# Designing a minibinder for a TnsA-like endonuclease

The target is a TnsA-like heteromeric transposase endonuclease subunit from Streptomyces.

Target sequence: MGGASVHLRQVDVRFVGPDGVMVQRPWRSAVGGLCLMECPMVRSFPLRRGRRLAPGWWWSATTSHLVGYGSAAMRDAVMMLDQDPQVTGMVSRPVELVWEEGGRTVTHAPDLAVALVDGSIHLVDCPGSSGPSARLASRARVASLCAQDVGWEHRFADAADPVALANGRWLSVYRHPRCSAGIPAARLREAFASPIALFEGALRLGDPIATLPAVYHGLWHGLLSMAWDHVLSEETPVVAVPARRRREGARR

Starting binder: MTREEYERKLDKSFQNFKANLEDDGMNLSEEESYERFKESFRLDKRPGYPSLFERLRREVLGE

Backbone model:
Amino acid sequence: MGGASVHLRQVDVRFVGPDGVMVQRPWRSAVGGLCLMECPMVRSFPLRRGRRLAPGWWWSATTSHLVGYGSAAMRDAVMMLDQDPQVTGMVSRPVELVWEEGGRTVTHAPDLAVALVDGSIHLVDCPGSSGPSARLASRARVASLCAQDVGWEHRFADAADPVALANGRWLSVYRHPRCSAGIPAARLREAFASPIALFEGALRLGDPIATLPAVYHGLWHGLLSMAWDHVLSEETPVVAVPARRRREGARR
Amino acid sequence: MTREEYERKLDKSFQNFKANLEDDGMNLSEEESYERFKESFRLDKRPGYPSLFERLRREVLGE
């Protein structure tokens, strides 16, 4: 009766096909042919509260494409996913699920679809700090049912540590490839072969005007490691992550 | 390094930083972008402590 009252045969998926035309088909008949990472957003993120919550764009260092977001919570989730070395792809609102409850049409478009390095797919909703509303939780149960049917997973974005988020916001400006400043990864590894203060390592690399951005870039991309739960400072201990031969040649 | 060389390198770093902001769709004024750029070199915000920006200038120019 409760959560089991919605059956998969009752759920359609709406998505934008390759020709740009909106399609609605039964979930099971359509999902096997979906290239989620290539699907444009089914709907933009509208202004609901007016002010500074206008939809925004995030340039993803993972995909080299823009990812749309509709809230600060979603932006923070996109940022953390873009930094996560396990993430290989992400898109906002690639699909909308459609079903009926008590004769009324109900819809849900998960905020994100995320591809992981192990081949798994996560559908992700990004609630605010209060967690999901009852309405979102109810609709997410249907998204979870659909995901499980095909070996995917639905989840809510984790509440990130506020200090890690602040560090991430700082480092994110340097995620762009231009910020490597032409400094080879091998030089970064040499300068930080043993734990050293961030600024001291930058000085070992050369002119700090160029090398500080490269250190931040290395931290964002996981070439360098630090404790993300401590406020980033010039004294932050930083150490290089050891290179892995061959198996990581296409990674990042 | 000469002051002219320092200023040229700093401007190049700033233009890259500004381009990063523009890639995210931010259309800030030159002044707003430069203030954020200067802040990116100011990790230590303790009162009376010199900014990382000021320390960089001293290290590079020998001042």
């Amino acid at each position: 009766m409760g959560g089991a009252s919605v059956h998969l045969r009752q759920v359609d998926v709406r998505f934008v096909g390759p020709d740009g035309v909106m399609v609605q088909r039964p979930w099971r008949s359509a999902v096997g042919g979906l290239c989620l990472m290539e699907c444009p957003m089914v709907r933009s993120f509208p202004l609901r509260r007016g002010r500074r919550l206008a939809p925004g764009w995030w340039w993803s260092a993972t995909t080299s494409h823009l990812v749309g977001y509709g809230s600060a919570a979603m932006r923070d989730a996109v940022m953390m996913l873009d930094q996560d070395p396990q993430v290989t792809g992400m898109v906002s609102r690639p699909v909308e699920l459609v079903w009926e409850e008590g004769g009324r049409t109900v819809t849900h478009a998960p905020d994100l679809a995320v591809a992981l390095v192990d081949g798994s797919i996560h559908l992700v909703d990004c609630p605010g700090s209060s967690g999901p509303s009852a309405r979102l939780a109810s609709r997410a149960r249907v998204a979870s049912l659909c995901a499980q049917d095909v070996g995917w997973e639905h989840r809510f974005a984790d509440a990130a540590d506020p200090v890690a988020l602040a560090n991430g916001r700082w480092l994110s400006v340097y995620r762009h490839p231009r910020c490597s400043a032409g400094i080879p990864a091998a030089r970064l590894r040499e300068a930080f072969a043993s734990p050293i203060a961030l600024f001291e390592g930058a000085l070992r690399l050369g002119d700090p005007i160029a090398t500080l951005p490269a250190v931040y870039h290395g931290l964002w991309h996981g070439l360098l490691s630090m404790a993300w739960d401590h406020v980033l400072s010039e004294e932050t201990p930083v150490v290089a992550v050891p290179a892995r031969r061959r198996r990581e040649g296409a990674r990042r | 390094m000469t002051r002219e060389e320092y200023e040229r390198k700093l401007d190049k770093s700033f233009q890259n930083f500004k381009a990063n902001l523009e890639d995210d769709g931010m259309n800030l004024s030159e002044e707003e972008s430069y203030e954020r750029f200067k802040e990116s070199f100011r990790l230590d915000k303790r009162p009376g402590y010199p900014s990382l920006f000021e320390r960089l200038r001293r290290e590079v120019l020998g001042e």

All structures and binding effects here are computed rather than measured, and may be mistaken.

## 1. Positions 20, 33 and 41

The first mutant changes the binder's Asn20 to Ser, Ser33 to Val and Phe41 to Lys. On the target, Asn20 hydrogen-bonds to Arg178 and the Val173 backbone, and Phe41 touches Leu212; Ser33 has no steady partner.

The combination is predicted to be neutral. Ser20 keeps the backbone bond, while Lys41 trades packing for a possibly compensating hydrogen bond to the target's Tyr174. The starting design remains the baseline.

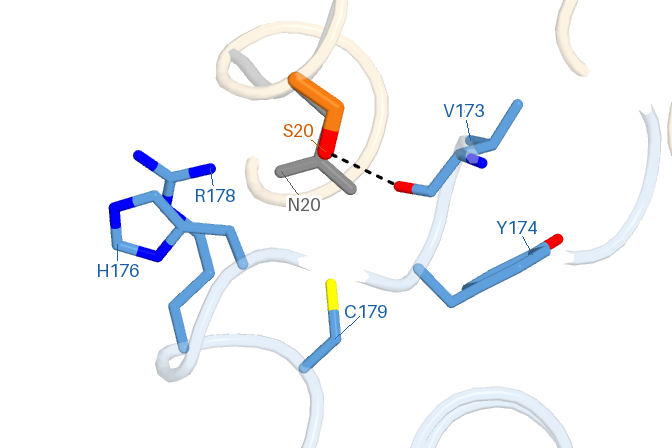
Asn20 to Ser near the target's Val173 and Arg178, with the old side chain gray, the new one orange and target residues blue. In every panel, a dashed line is a polar contact in that particular model; a bond that most other predictions lack is treated as absent in the text.

## 2. Positions 20, 43 and 55

Asn20 goes to Arg, Leu43 to Ser and Arg55 to Phe. Leu43 rests against the target's Trp170 and residues 232–234, and Arg55 forms a salt bridge with its Glu234.

This mutant ranks far lower, with no reliable bound structure. Placing arginine beside the target's Arg178 may cause repulsion, and phenylalanine cannot replace the salt bridge.

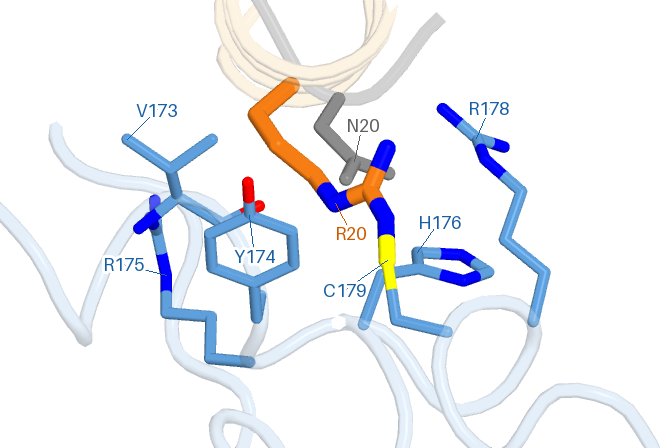
Asn20 to Arg near the target's Arg175, His176 and Arg178.

## 3. Positions 9, 17 and 20

The changes are Lys9 to Pro, Phe17 to Gln and Asn20 to Ala. On the target, Lys9 pairs with Asp207 and touches Ile209, while Phe17 lies against Val173 and Tyr174.

They are predicted to be severely deleterious, leaving the binder's placement uncertain. Proline may disrupt the first helix, glutamine gives up aromatic packing, and alanine's side chain cannot hydrogen-bond.

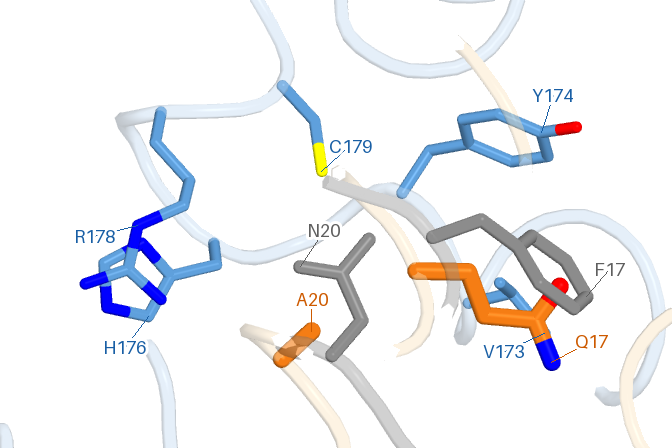
Asn20 to Ala and Phe17 to Gln beside the target's Val173, Tyr174 and Arg178.

## 4. Positions 43, 52 and 56

Leu43 becomes Lys, Leu52 becomes Ile and Leu56 becomes Met. The last two leucines both cover the target's Phe199.

The prediction is that these changes are harmless. Lys43 has no lasting contact, but Ile52 reaches the target's Trp170 and Met56 its Ile209 and Leu212, perhaps making up the loss. The baseline stays.

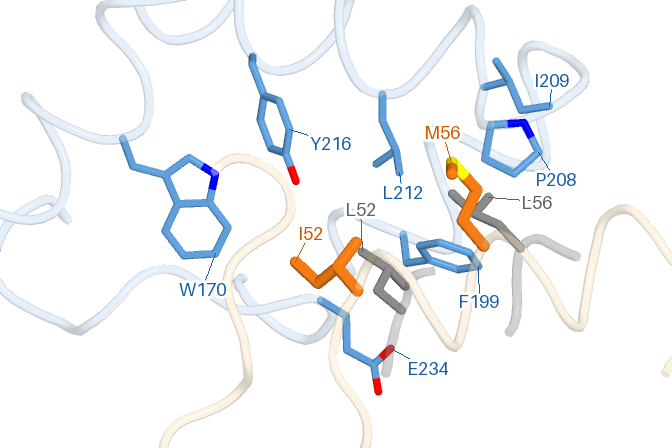
Leu52 to Ile and Leu56 to Met among the target's Trp170, Phe199 and Leu212.

## 5. Positions 6 and 56

Next come Tyr6 to His and Leu56 to Lys. Tyr6 leans on the target's Ile209, and Leu56 on its Phe199 and Pro208.

The mutant ranks level with the baseline. His6 loses contact, and Lys56 takes over Lys9's salt bridge to the target's Asp207. The binder's Leu10 and Phe41 now meet the target's Ile209, which may offset the lost packing.

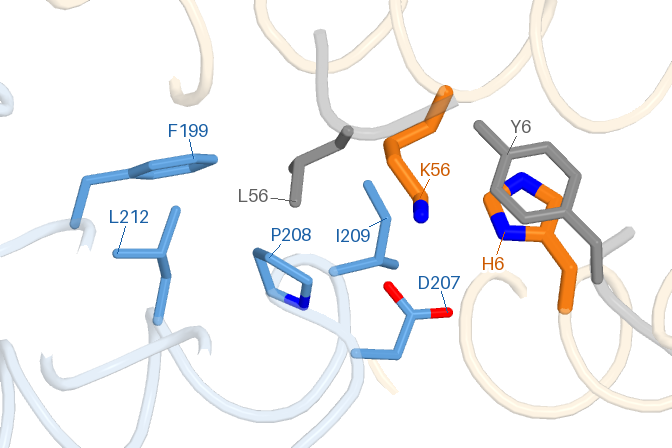
Leu56 to Lys and Tyr6 to His near the target's Asp207 and Ile209.

## 6. Positions 9 and 20

Lys9 to Ile replaces the partner of the target's Asp207, and Asn20 to Ser shortens the side chain bonded to its Val173 and Arg178.

The pair is predicted to boost binding and becomes the baseline. Ser20 keeps both hydrogen bonds. Ile9 and Leu10 pack against the target's Ile209, whose backbone gains a bond from Ser13. A snugger helix may explain the gain, though neither change is tested alone.

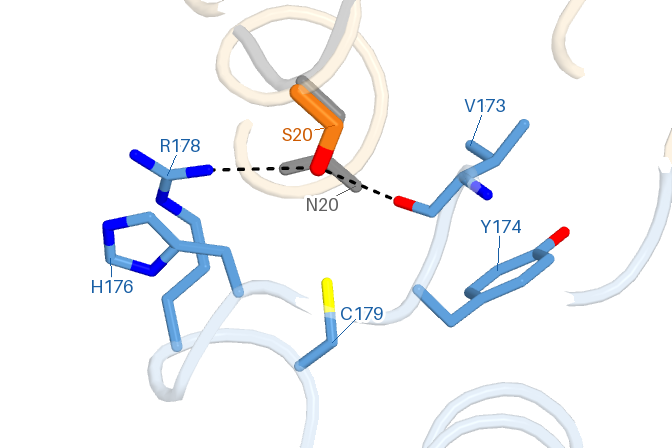
Asn20 to Ser beside the target's Val173, His176 and Arg178.

## 7. Positions 10, 24 and 43

This mutant carries Leu10 to Gln, Asp24 to Trp and Leu43 to Phe. On the target, Leu10 touches Ile209, Leu43 sits by Trp170, and Asp24 bonds to Arg175 and the Trp59 backbone.

A much weaker binder is expected, and no convincing complex emerges. Likely causes include the lost salt bridge, a polar group on a hydrophobic contact, and crowding by the new rings.

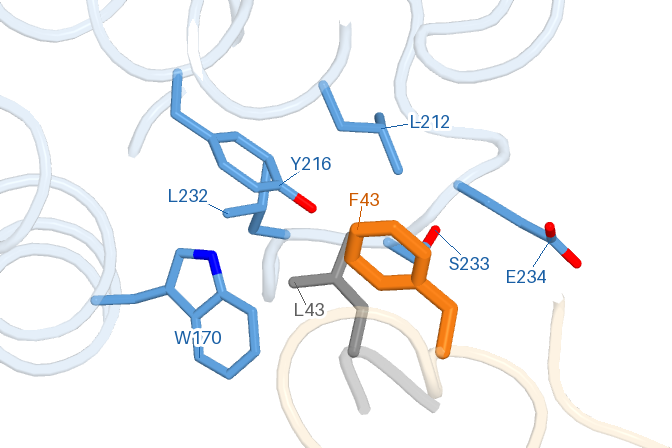
Leu43 to Phe among the target's Trp170, Tyr216 and Leu232.

## 8. Positions 10, 24 and 52

Leu10 changes to His, Asp24 to Ser and Leu52 to Thr, the last giving up leucine's contact with the target's Phe199 and Leu212.

The result ranks lower. His10 only grazes the target's Ile209, and Ser24 holds its Arg175 by a hydrogen bond without charge pairing. New bonds from Thr52 to the target's Glu234 and between the two backbones apparently do not compensate.

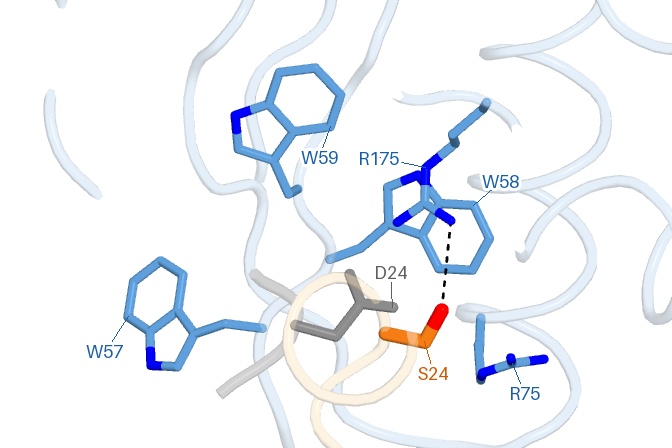
Asp24 to Ser beside the target's Trp58, Trp59 and Arg175.

## 9. Positions 23 and 41

Asp23 becomes Glu and Phe41 becomes Met. On the target, Asp23 touches Trp59 and pairs with Arg178, while Phe41 covers Ile209 and Leu212.

Together they are predicted to diminish binding. Glu23 keeps the salt bridge but moves from the target's Trp59 to its His176, and Met41 adds contact with its Pro213. The contacts offer no clear explanation.

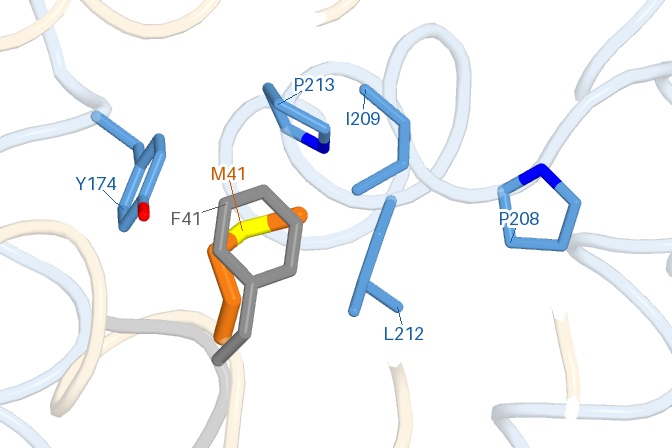
Phe41 to Met near the target's Ile209, Leu212 and Pro213.

## 10. Positions 6 and 9

Tyr6 to Phe accompanies Ile9 to Lys. Ile9 packs against the target's Ile209, which Tyr6 merely brushes in this baseline.

The predicted effect is neutral. Lys9 regains the salt bridge to the target's Asp207 while Phe6 covers its Ile209, so Lys9 appears acceptable with these neighbors.

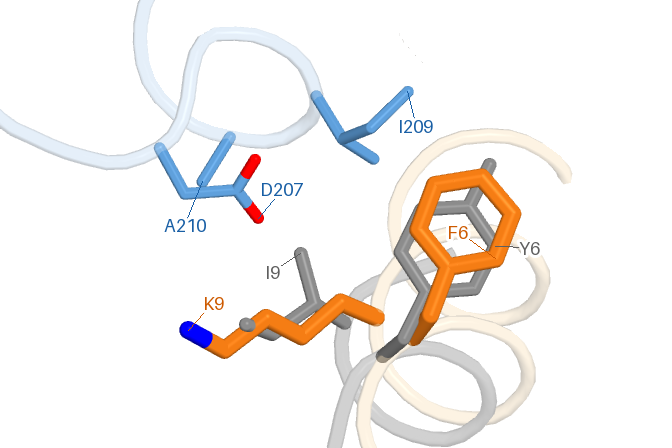
Ile9 to Lys and Tyr6 to Phe beside the target's Asp207 and Ile209.

## 11. Positions 9 and 41

Ile9 to Ala and Phe41 to Met alter two residues resting on the target's Ile209.

The ranking hardly moves. Ala9 makes little contact, suggesting that bulk is dispensable there. Met41 preserves phenylalanine's contacts, which casts some suspicion on Glu23 in mutant 9.

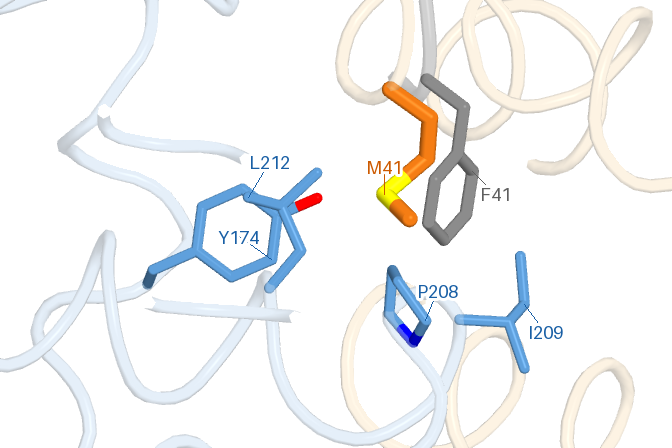
Phe41 to Met beside the target's Ile209 and Leu212.

## 12. Positions 23 and 53

Asp23, the partner of the target's Arg178, becomes Tyr. Phe53, which skims the target's Ile209, also becomes Tyr.

This mutant is expected to be a weaker binder. Tyr23 touches the target's Trp59 and bonds to its His176, while Tyr53 stays peripheral. The target's Arg178 loses both the salt bridge and its bond to Ser20, a plausible cause.

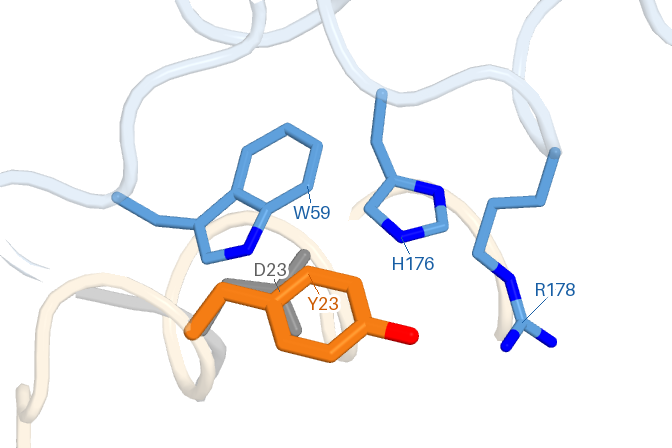
Asp23 to Tyr among the target's Trp59, His176 and Arg178.

## 13. Positions 9, 41 and 45

The changes are Ile9 to Lys, Phe41 to Leu and Lys45 to Gln. The first two positions touch the target's Ile209; Lys45 has no regular partner.

They are predicted to be harmless, and the baseline holds. Lys9 again pairs with the target's Asp207, Gln45 stays free, and Leu41 makes only faint contacts. A ring seems optional at position 41.

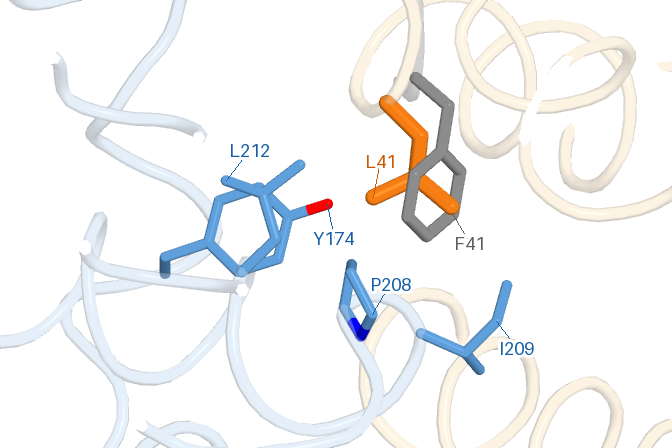
Phe41 to Leu near the target's Tyr174, Ile209 and Leu212.

## 14. Positions 7, 9 and 17

Glu7 goes to Phe, Ile9 to Asn and Phe17 to Tyr. Glu7 has no steady contact, Ile9 touches the target's Ile209, and Phe17 covers its Val173 and Tyr174.

The mutant ranks far higher and becomes the baseline. Asn9 hydrogen-bonds to the target's Asp207 while packing on its Ile209 and Ala210, so it may suit both the polar and nonpolar parts of this patch. Tyr17 keeps the ring's contacts, and Phe7 makes no lasting ones. Ser20's bond shifts from the target's Val173 to its His176. No single change can be credited.

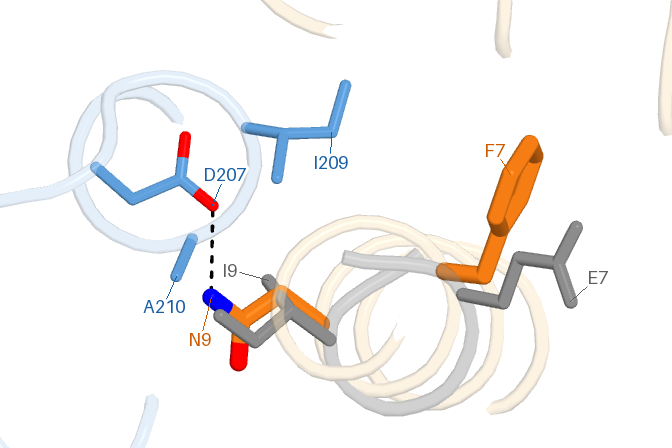
Ile9 to Asn and Glu7 to Phe near the target's Asp207, Ile209 and Ala210.

## 15. Positions 6 and 42

Tyr6 becomes Lys and Arg42 becomes Tyr. Tyr6 now packs on the target's Ile209, and Arg42 grazes its Trp170.

These changes are predicted to be very harmful. Both new side chains make scant contact, and the binder's Asp44 approaches the target's like-charged Glu235. Since His6 was tolerated without contact, lost packing alone is an unlikely explanation.

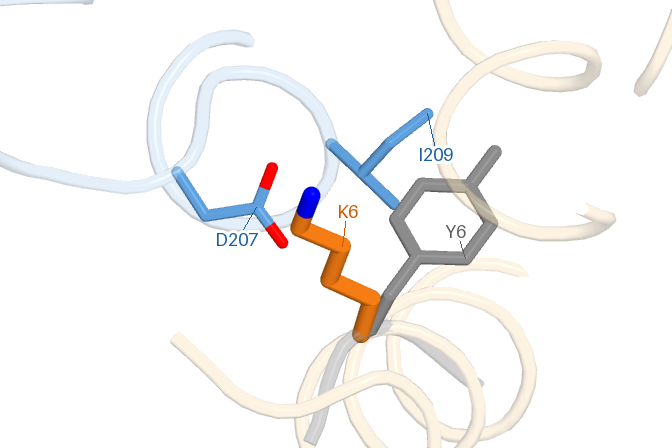
Tyr6 to Lys beside the target's Asp207 and Ile209.

## 16. Positions 3 and 41

Arg3, which has no steady target contact, changes to Pro. Phe41, lying against the target's Ile209, Leu212 and Pro213, changes to Met.

A far weaker binder is expected. Met41 loses only the target's Pro213, and Pro3 remains unengaged, so the contacts explain little. Proline may disturb the helix, or this baseline may tolerate methionine less well.

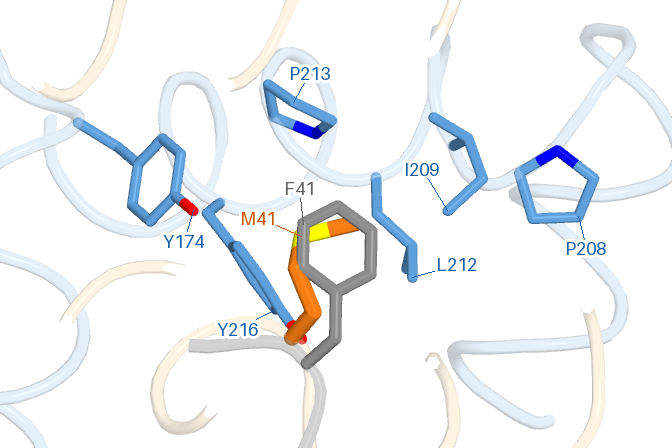
Phe41 to Met near the target's Ile209, Leu212 and Pro213.

## What the predictions favor

Mutant 14 is best overall, ranking far above the start with a confidently modelled interface. It carries Glu7 to Phe, Lys9 to Asn, Phe17 to Tyr and Asn20 to Ser.

Final binder: MTREEYFRNLDKSFQNYKASLEDDGMNLSEEESYERFKESFRLDKRPGYPSLFERLRREVLGE

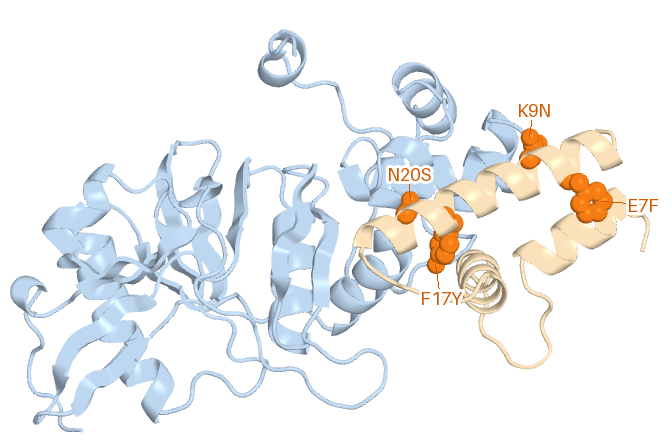
The final complex, with the target pale blue, the binder pale orange and side chains differing from the start as orange spheres.

The predictions favor aspartates at binder positions 23 and 24, facing the target's Arg178 and Arg175, with a small hydrogen-bonding residue at 20. They also favor an aromatic ring at 17 against the target's Val173 and Tyr174.

Around the target's Ile209, the preferred binder has Tyr6, Leu10 and Phe41, although positions 6 and 41 sometimes accept substitutes. Position 9 is permissive, with asparagine in the best combination. Leu43 by the target's Trp170, Leu52 and Leu56 on its Phe199, and Arg55 at its Glu234 complete the interface.

The predictions disfavor proline in the first helix, arginine at 20, polar residues at 10 and replacing either aspartate. Each warning rests on combined changes, so individual blame remains an inference.